# Substitutions in a minibinder against a bacterial ABM domain-containing protein

The target is a bacterial ABM domain-containing protein, modelled with this sequence: MYTRNVRIKLRANSAPEFSRILAEEIIPLLRKQVGFQDEITLVAAKRNEAIAISFWDNQVNADAYNHVAYLDVLRALSKVVESMPIVETFELVDSTFHEIAASAA

The starting design is a minibinder of 94 residues: SLNLSPEEYEEYIEVIAKHFELYLKQNFKKKLSKKELKKAFEKFIKENGLEQYFDPELQEVFVEEAEESQKKKGLNYKSKDFVKAYKKYAKKKQ

Backbone model:
Amino acid sequence: MYTRNVRIKLRANSAPEFSRILAEEIIPLLRKQVGFQDEITLVAAKRNEAIAISFWDNQVNADAYNHVAYLDVLRALSKVVESMPIVETFELVDSTFHEIAASAA
Amino acid sequence: SLNLSPEEYEEYIEVIAKHFELYLKQNFKKKLSKKELKKAFEKFIKENGLEQYFDPELQEVFVEEAEESQKKKGLNYKSKDFVKAYKKYAKKKQ
Repeated sequence: MYTRNVRIKLRANSAPEFSRILAEEIIPLLRKQVGFQDEITLVAAKRNEAIAISFWDNQVNADAYNHVAYLDVLRALSKVVESMPIVETFELVDSTFHEIAASAA
Repeated sequence: SLNLSPEEYEEYIEVIAKHFELYLKQNFKKKLSKKELKKAFEKFIKENGLEQYFDPELQEVFVEEAEESQKKKGLNYKSKDFVKAYKKYAKKKQ
């Protein structure tokens, strides 16, 4: 399993709007992508930071998402970000979440 | 191949220009050579899956605009200047 870790610097007071965009625009888009498994999104509202972690069955599908749909995610985020989101990718080694951990063994 | 109307394509270019402005401001605290700007742009489009929106000529348009912005405005890049450069390029291409 493969992850895309996106670090996001939010504009001041934008965490509520970010959460709305995530729920209404980004998550529905992700659920349509081939190989998408799950997303965990973390917000540090007082620091205006977020980390979005998407889980993909393999690297090929995560890379396809990067080319097919990620620009639409950047478009949705454009009004709430203060800087360019930083994407890093990882191979999932282990997880204690029930559904994710079942594929890592 | 992209299946976008000219208006849809321009909208995506506007989004890309906005994020390239942010990328340059975030990652570079000093002026870059044209060669360094080209590498920065290539990295930006590769990391974000944007290669399909840029032929080599349009890539050069963005790189040249970034270089010109450094001469006129220092590190105060503006996405609207990239969009203006794109529109000039698009008009030549018909």

The site comprises a helical stretch of the target, from N66 to S78, and the loop from V81 to P85 that leads to V87 on a strand. Target residues L71, L74, V81, M84 and P85 offer nonpolar surface, alongside the polar N66, H67 and S78 and the charged D72 and R75. The binder meets them with its first helix (contacts from E11 to Q26), its second helix (F44 and E47) and the following loop (L50 to Y53).

All structures and binding effects here are computed rather than measured, so they may be mistaken. Each trial is compared with the parent, the best design up to that point.

## Trial 1: E51N

With E51N in the binder's loop, predicted binding is weaker. The glutamate hydrogen-bonds to target H67, whereas the shorter, neutral asparagine finds no lasting partner. The backbone hydrogen bond from binder E47 to target N66 also disappears, suggesting that E51 helps position the loop in this parent.

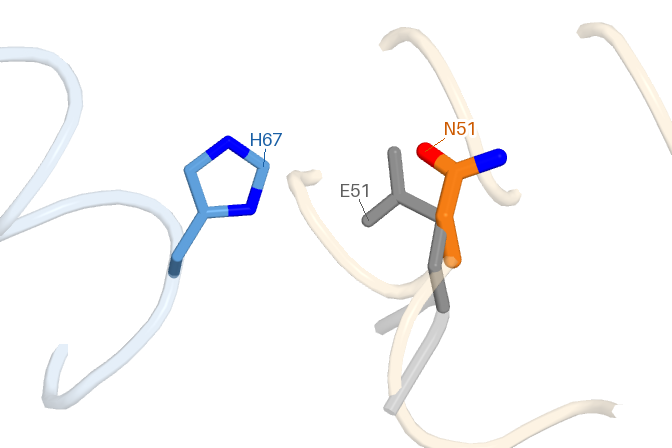
E51N beside target H67, with the old side chain in gray, the new one in orange and the target residue in blue. Here and below, any dashes link polar atoms that lie close in one sampled model; the text follows the consensus of the predictions, so the two can differ.

## Trial 2: K18N+E51S

K18N+E51S is computed to be unfavorable. In the first helix, binder K18 hydrogen-bonds to the backbone of target S78, which asparagine only grazes. Serine gives up the loop's bond to target H67, and binder L22 and E47 lose their contacts with target M84 and N66, respectively. Either substitution could be responsible, and the starting design remains the parent.

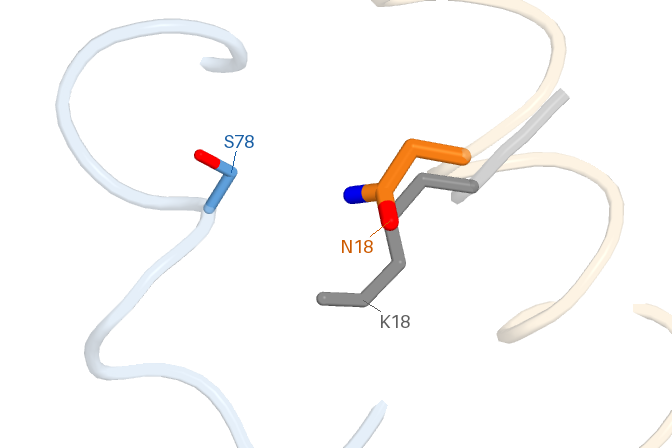
K18N beside target S78.

## Trial 3: L22H+F44Y

Predicted binding is much weaker with L22H+F44Y. Binder L22 and F44 both rest against target M84, and L22 also meets target S83. The variant cannot be placed reliably on the target, so its contacts are unknown. Polar groups may be poorly suited to the space around the methionine, although the two substitutions cannot be judged separately.

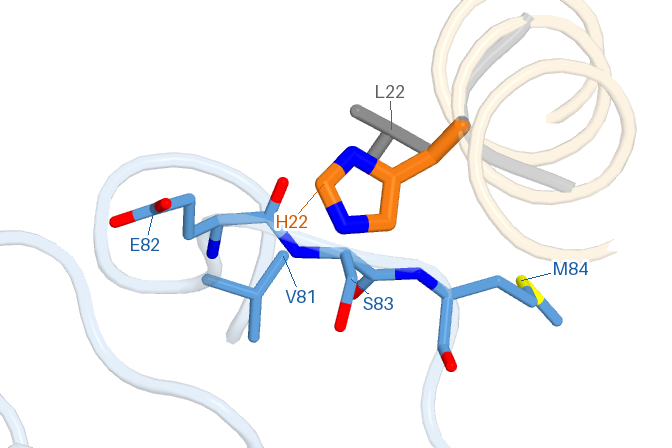
L22H, with the variant superimposed on the parent's pose, near target V81, E82, S83 and M84.

## Trial 4: K18F

K18F makes predicted binding much stronger. The lysine's hydrogen bond to the backbone of target S78 gives way to a phenyl ring lying against that residue. A rigid, nonpolar ring probably covers this surface better than a flexible, charged chain. The gain comes despite the loss of the bond between binder E47 and target N66, and this variant becomes the parent.

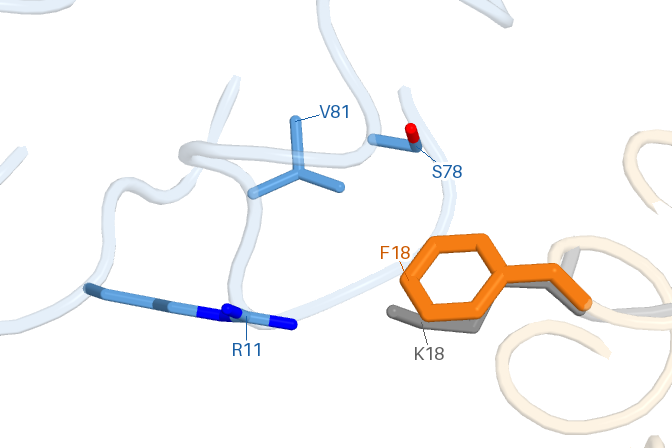
K18F with target R11, S78 and V81.

## Trial 5: Y12R+F18K

The pair Y12R+F18K is computed to be highly unfavorable. Binder Y12, in the first helix, touches target L71 and D72 and hydrogen-bonds to the latter. Arginine keeps only the leucine contact and brings positive charge near target R75, while the restored lysine sits near target R11. Repulsion is plausible at both places, but undoing K18F could explain the loss by itself.

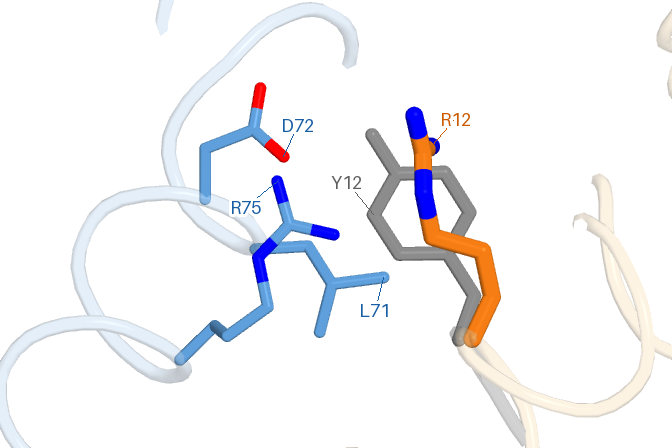
Y12R with target L71, D72 and R75.

## Trial 6: H19I

Under H19I, predicted binding is far weaker. From the first helix, binder H19 contacts target L74, S78 and M84 and hydrogen-bonds to the L74 backbone. With isoleucine, no dependable binding arrangement emerges. That branched side chain has neither a flat ring nor a hydrogen-bond donor, so nonpolar character alone appears insufficient here.

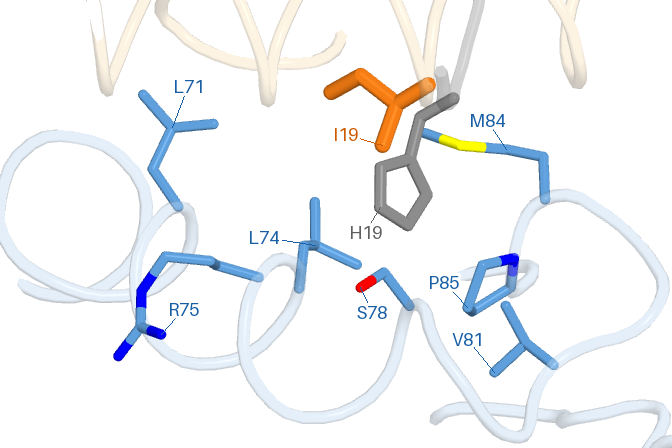
H19I among target residues including L74, S78 and M84.

## Trial 7: H19Y+F20W

H19Y+F20W is computed to be favorable. Binder Y19 retains the histidine's contacts, adds a hydrogen bond to the backbone of target S78, and reaches target V81 and P85. Elsewhere, binder N48 gains contact with target M84 while binder V15 leaves target L74. Position 20 has no persistent target contact before or after, making tyrosine the likelier contributor, though this trial does not isolate it. Both substitutions join K18F in the parent.

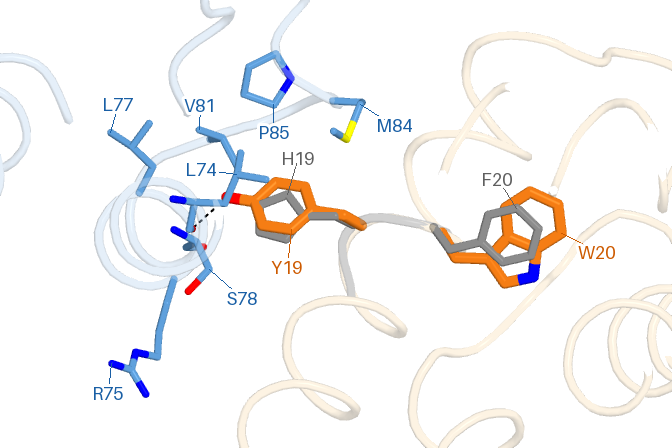
H19Y+F20W with target residues including L74, S78, V81, M84 and P85.

## Trial 8: Y12H

Y12H leaves predicted binding much weaker. In this parent, binder Y12 spans target L71, D72 and R75 and hydrogen-bonds to D72. The smaller histidine retains only target L71, and binder F18 slips off target V81. Tyrosine's length seems to let it cover the leucine and reach the aspartate together. A new contact between binder Q52 and target H67 does not compensate.

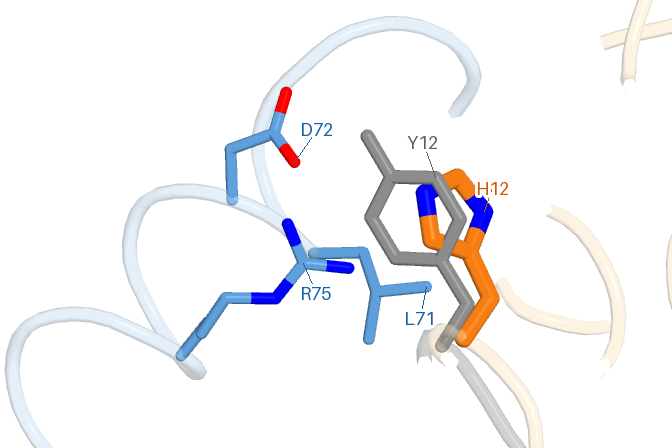
Y12H beside target L71, D72 and R75.

## Trial 9: I16W

The first-helix substitution I16W is computed to be strongly unfavorable. Isoleucine sits against target L71, and tryptophan extends to target L74 as well. However, binder Y12 loses its packing with target D72, binder V15 leaves target L71, and binder Q52 loses its hydrogen bond to the backbone of target H67. The bulky indole probably gains its contact by displacing its neighbors.

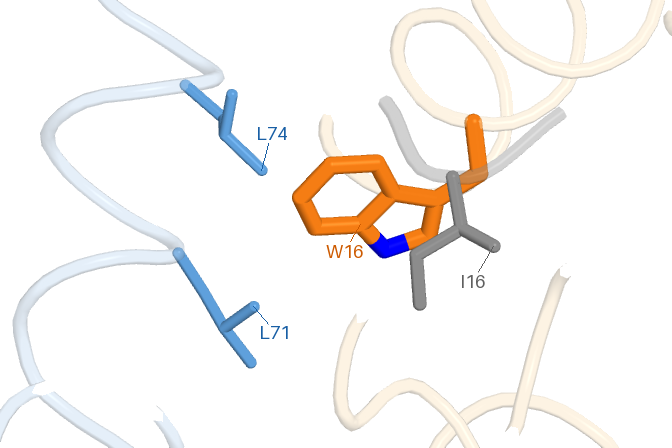
I16W with target L71 and L74.

## Trial 10: E47L+E51I

Much weaker predicted binding follows E47L+E51I. The two binder glutamates only brush target N66 and H67, respectively; afterwards, leucine grazes target V87 and isoleucine has no stable partner. Farther away, binder Y12 separates from target D72 and binder I16 from target L71, although binder V15 and Q52 gain contacts. The cost may therefore lie in a shift of the wider interface.

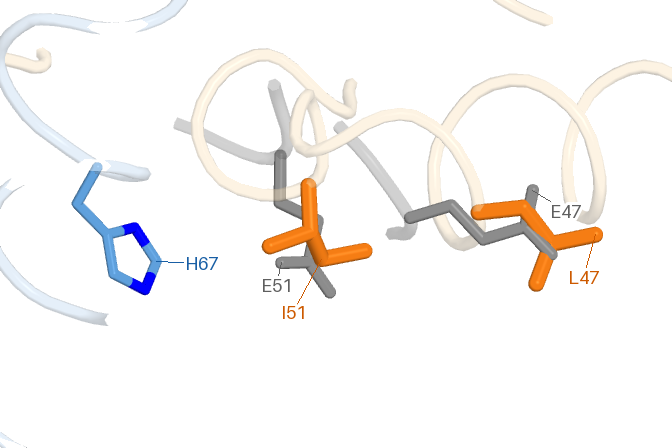
E47L+E51I with target H67.

## Trial 11: G49N+L50F

In the binder's loop, G49N+L50F is computed to be unfavorable. Position 49 stays in marginal contact with target N66 and H67. Phenylalanine at 50 keeps target L71 and adds L74 and M84, but binder F44 loses its own contact with that methionine. The rings may compete for space, or the loop may need glycine's flexibility; the pair cannot distinguish these explanations.

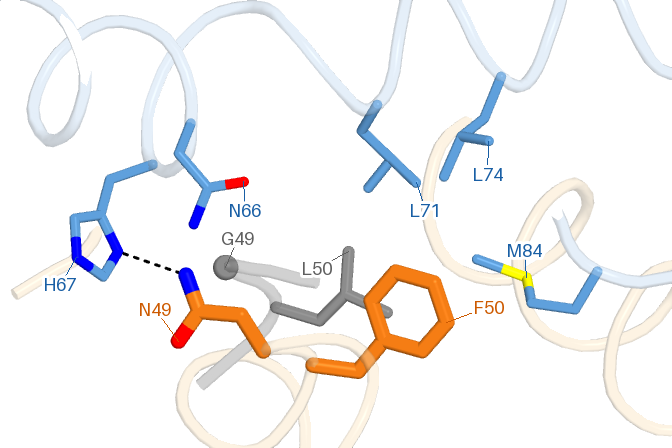
G49N+L50F with target N66, H67, L71, L74 and M84.

## Trial 12: E51L

Predicted binding is essentially unchanged by E51L. Binder E51 now only skims target H67, and leucine makes no lasting contact. This may explain the contrast with trial 1, where the glutamate had a hydrogen bond to lose. The substitution is not carried forward.

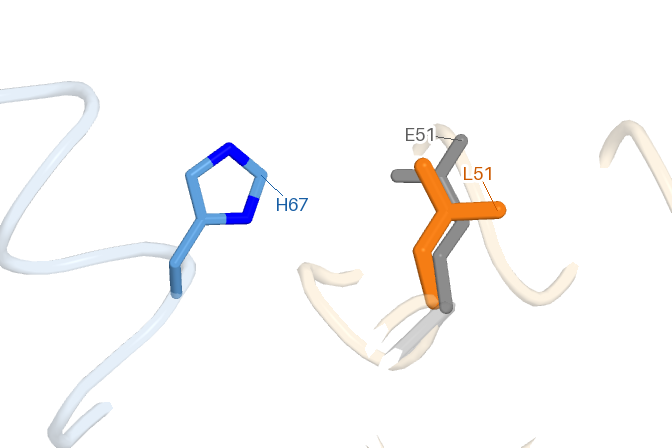
E51L beside target H67.

## Trial 13: Y19L+F44P

With Y19L+F44P, predicted binding is far weaker. The parent uses both aromatic side chains against target M84, and the variant has no reliably modelled placement. Leucine cannot reproduce the tyrosine's hydrogen bonds to the target backbone, while proline removes a phenyl ring and may distort the binder's second helix. Either could account for the result.

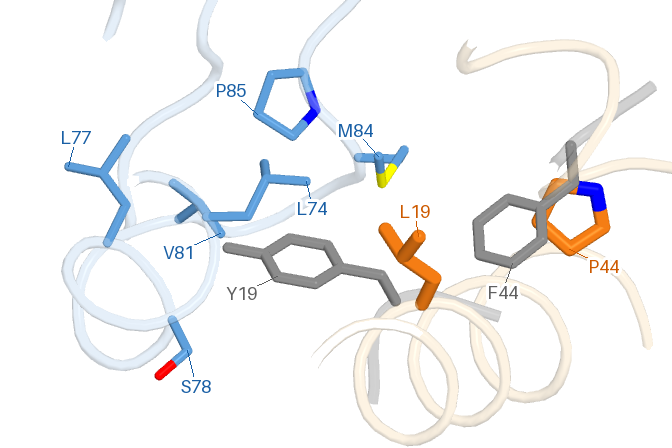
Y19L+F44P with target residues including L74, S78 and M84.

## Trial 14: F18K

On its own, the reversion F18K is computed to be unfavorable. Binder F18 lies against target S78 and V81, whereas lysine holds no steady contact. No other contacts change, which supports the inference from trial 4 that the ring's own packing is useful.

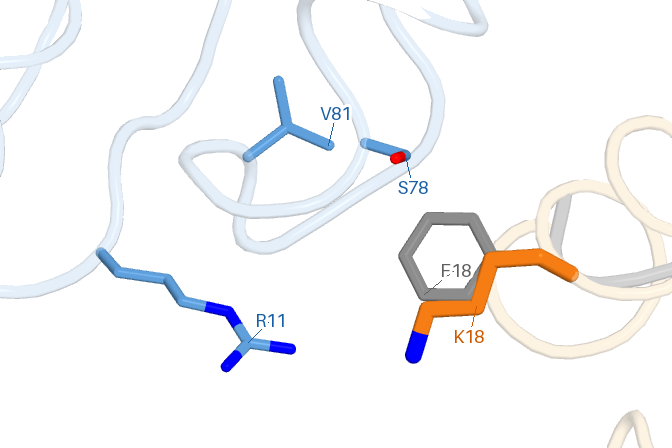
F18K with target R11, S78 and V81.

## Trial 15: F18K+Y19H

The double reversion F18K+Y19H makes predicted binding much weaker. Lysine replaces the ring's packing with a positive charge near target R11. Histidine still meets target L74, S78 and M84, but lacks the tyrosine's backbone hydrogen bonds and its reach to target V81 and P85. The loss exceeds that from F18K alone, suggesting that binder Y19 contributes in its own right.

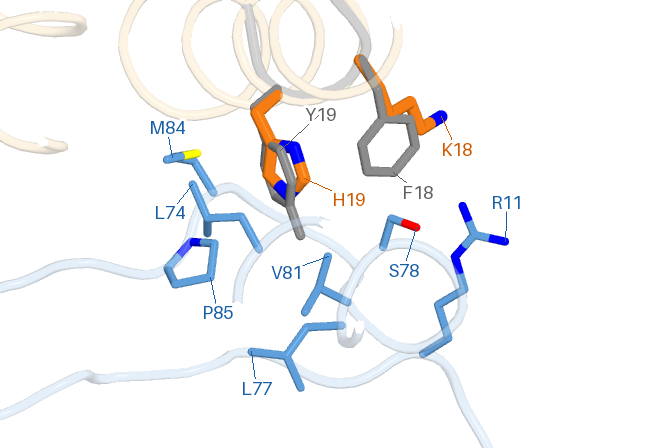
F18K+Y19H with target residues including R11, L74, S78, V81 and P85.

## Trial 16: Q52K

Q52K is computed to be about neutral. Both glutamine and lysine at this binder loop position hydrogen-bond to the backbone of target H67, which probably explains the tolerance. Binder E47 regains its backbone bond with target N66 without evident benefit, and the parent is retained.

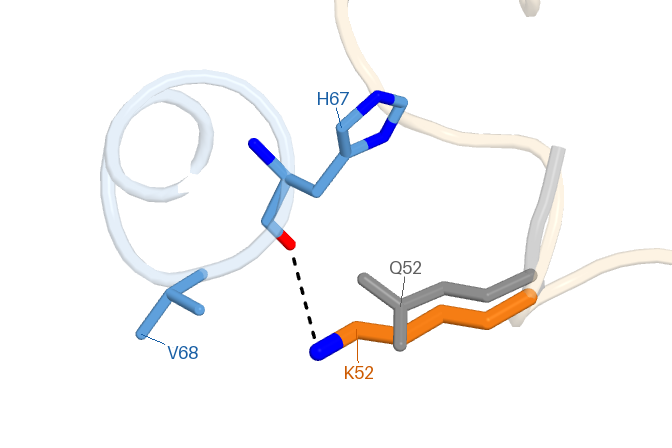
Q52K beside target H67 and V68.

## Trial 17: E11Y+G49L

Predicted binding is weaker for E11Y+G49L. In the first helix, binder E11 forms a salt bridge with target R75; tyrosine instead leans on that arginine and hydrogen-bonds to target D72. Leucine at 49 only brushes target N66. Among other rearrangements, binder F18 leaves target V81 and binder Y19 loses its hydrogen bond to target S78. The charge pair may be worth more than its replacements, but neither substitution is tested alone.

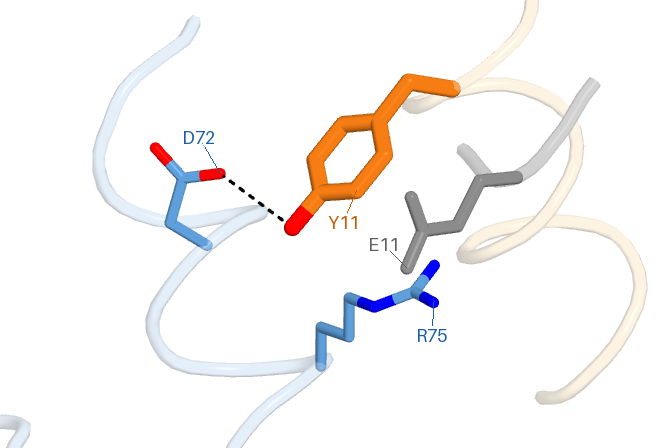
E11Y with target D72 and R75.

## Trial 18: Y12H+Y19W

Y12H+Y19W is computed to be very unfavorable. Binder H12 keeps target L71 and here hydrogen-bonds to target D72, yet lacks the tyrosine's broader packing. Binder W19 keeps the backbone bond to target L74 and adds target S83, but loses target S78. Because Y12H alone already carries a large penalty, the effect of tryptophan remains uncertain.

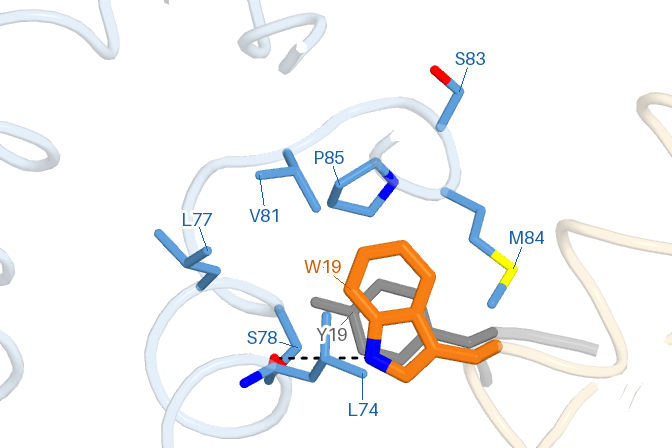
Y19W among target residues including L74, S78, S83 and M84.

## Trial 19: Y19R+L22R

Y19R+L22R gives far weaker predicted binding. In the parent, binder Y19 bridges the target's helix and loop, and binder L22 touches target S83. The variant's position on the target is too uncertain to assign contacts. Two charged side chains would probably be costly to bury against this largely nonpolar patch.

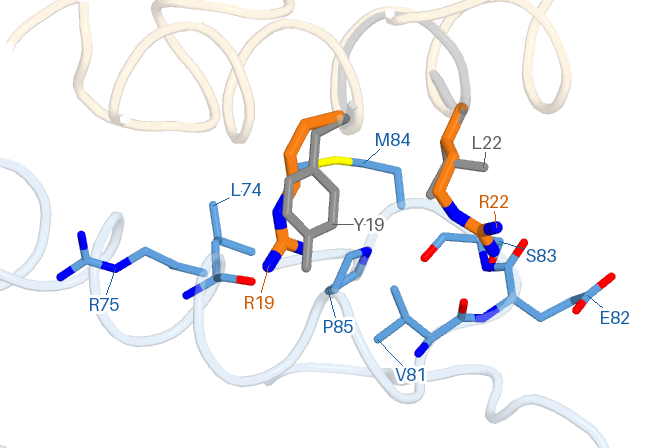
Y19R+L22R, with the variant superimposed on the parent's pose, near target residues including L74, V81, S83 and M84.

## The final design and what the target favors

The best design comes from trial 7 and carries K18F+H19Y+F20W. Its interface is modelled with confidence, and its predicted binding is much stronger than that of the starting design.

Its sequence is: SLNLSPEEYEEYIEVIAFYWELYLKQNFKKKLSKKELKKAFEKFIKENGLEQYFDPELQEVFVEEAEESQKKKGLNYKSKDFVKAYKKYAKKKQ

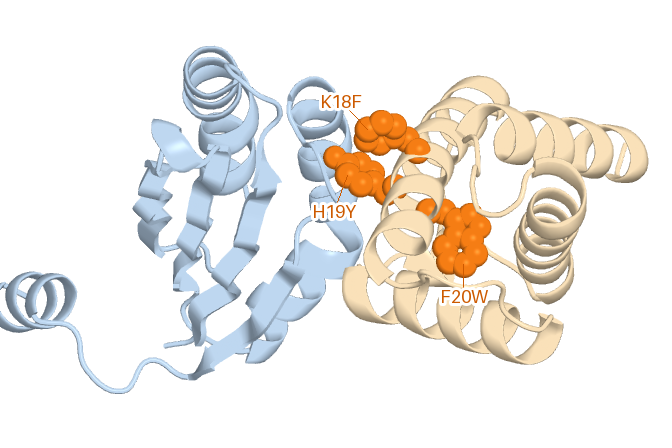
The final complex, with the target in pale blue, the binder in pale orange and the side chains of K18F+H19Y+F20W as orange spheres.

The predictions favor an interface carried by aromatic residues on the binder's first helix. Phenylalanine at 18 covers target S78 and V81. Tyrosine at 19 fits among target L74, V81, M84 and P85 while hydrogen-bonding to the target backbone, and tyrosine at 12 joins contact with target L71 to a hydrogen bond with target D72. Binder W20 accompanies these residues without a demonstrated role.

Around them, the predictions favor keeping a compact nonpolar side chain at binder position 16, against target L71. Paired substitutions give more tentative support for retaining binder E11 opposite target R75, along with the nonpolar binder residues L22, F44 and L50. The binder's loop has some latitude, accepting leucine at 51 or lysine at 52 in the final background, though neither brings a gain.

The predictions argue against lysine at 18, histidine at 12 and aliphatic residues at 19, and less directly against charged side chains around target M84. They also disfavor added bulk, such as tryptophan at 16, that makes a new contact at the expense of established ones.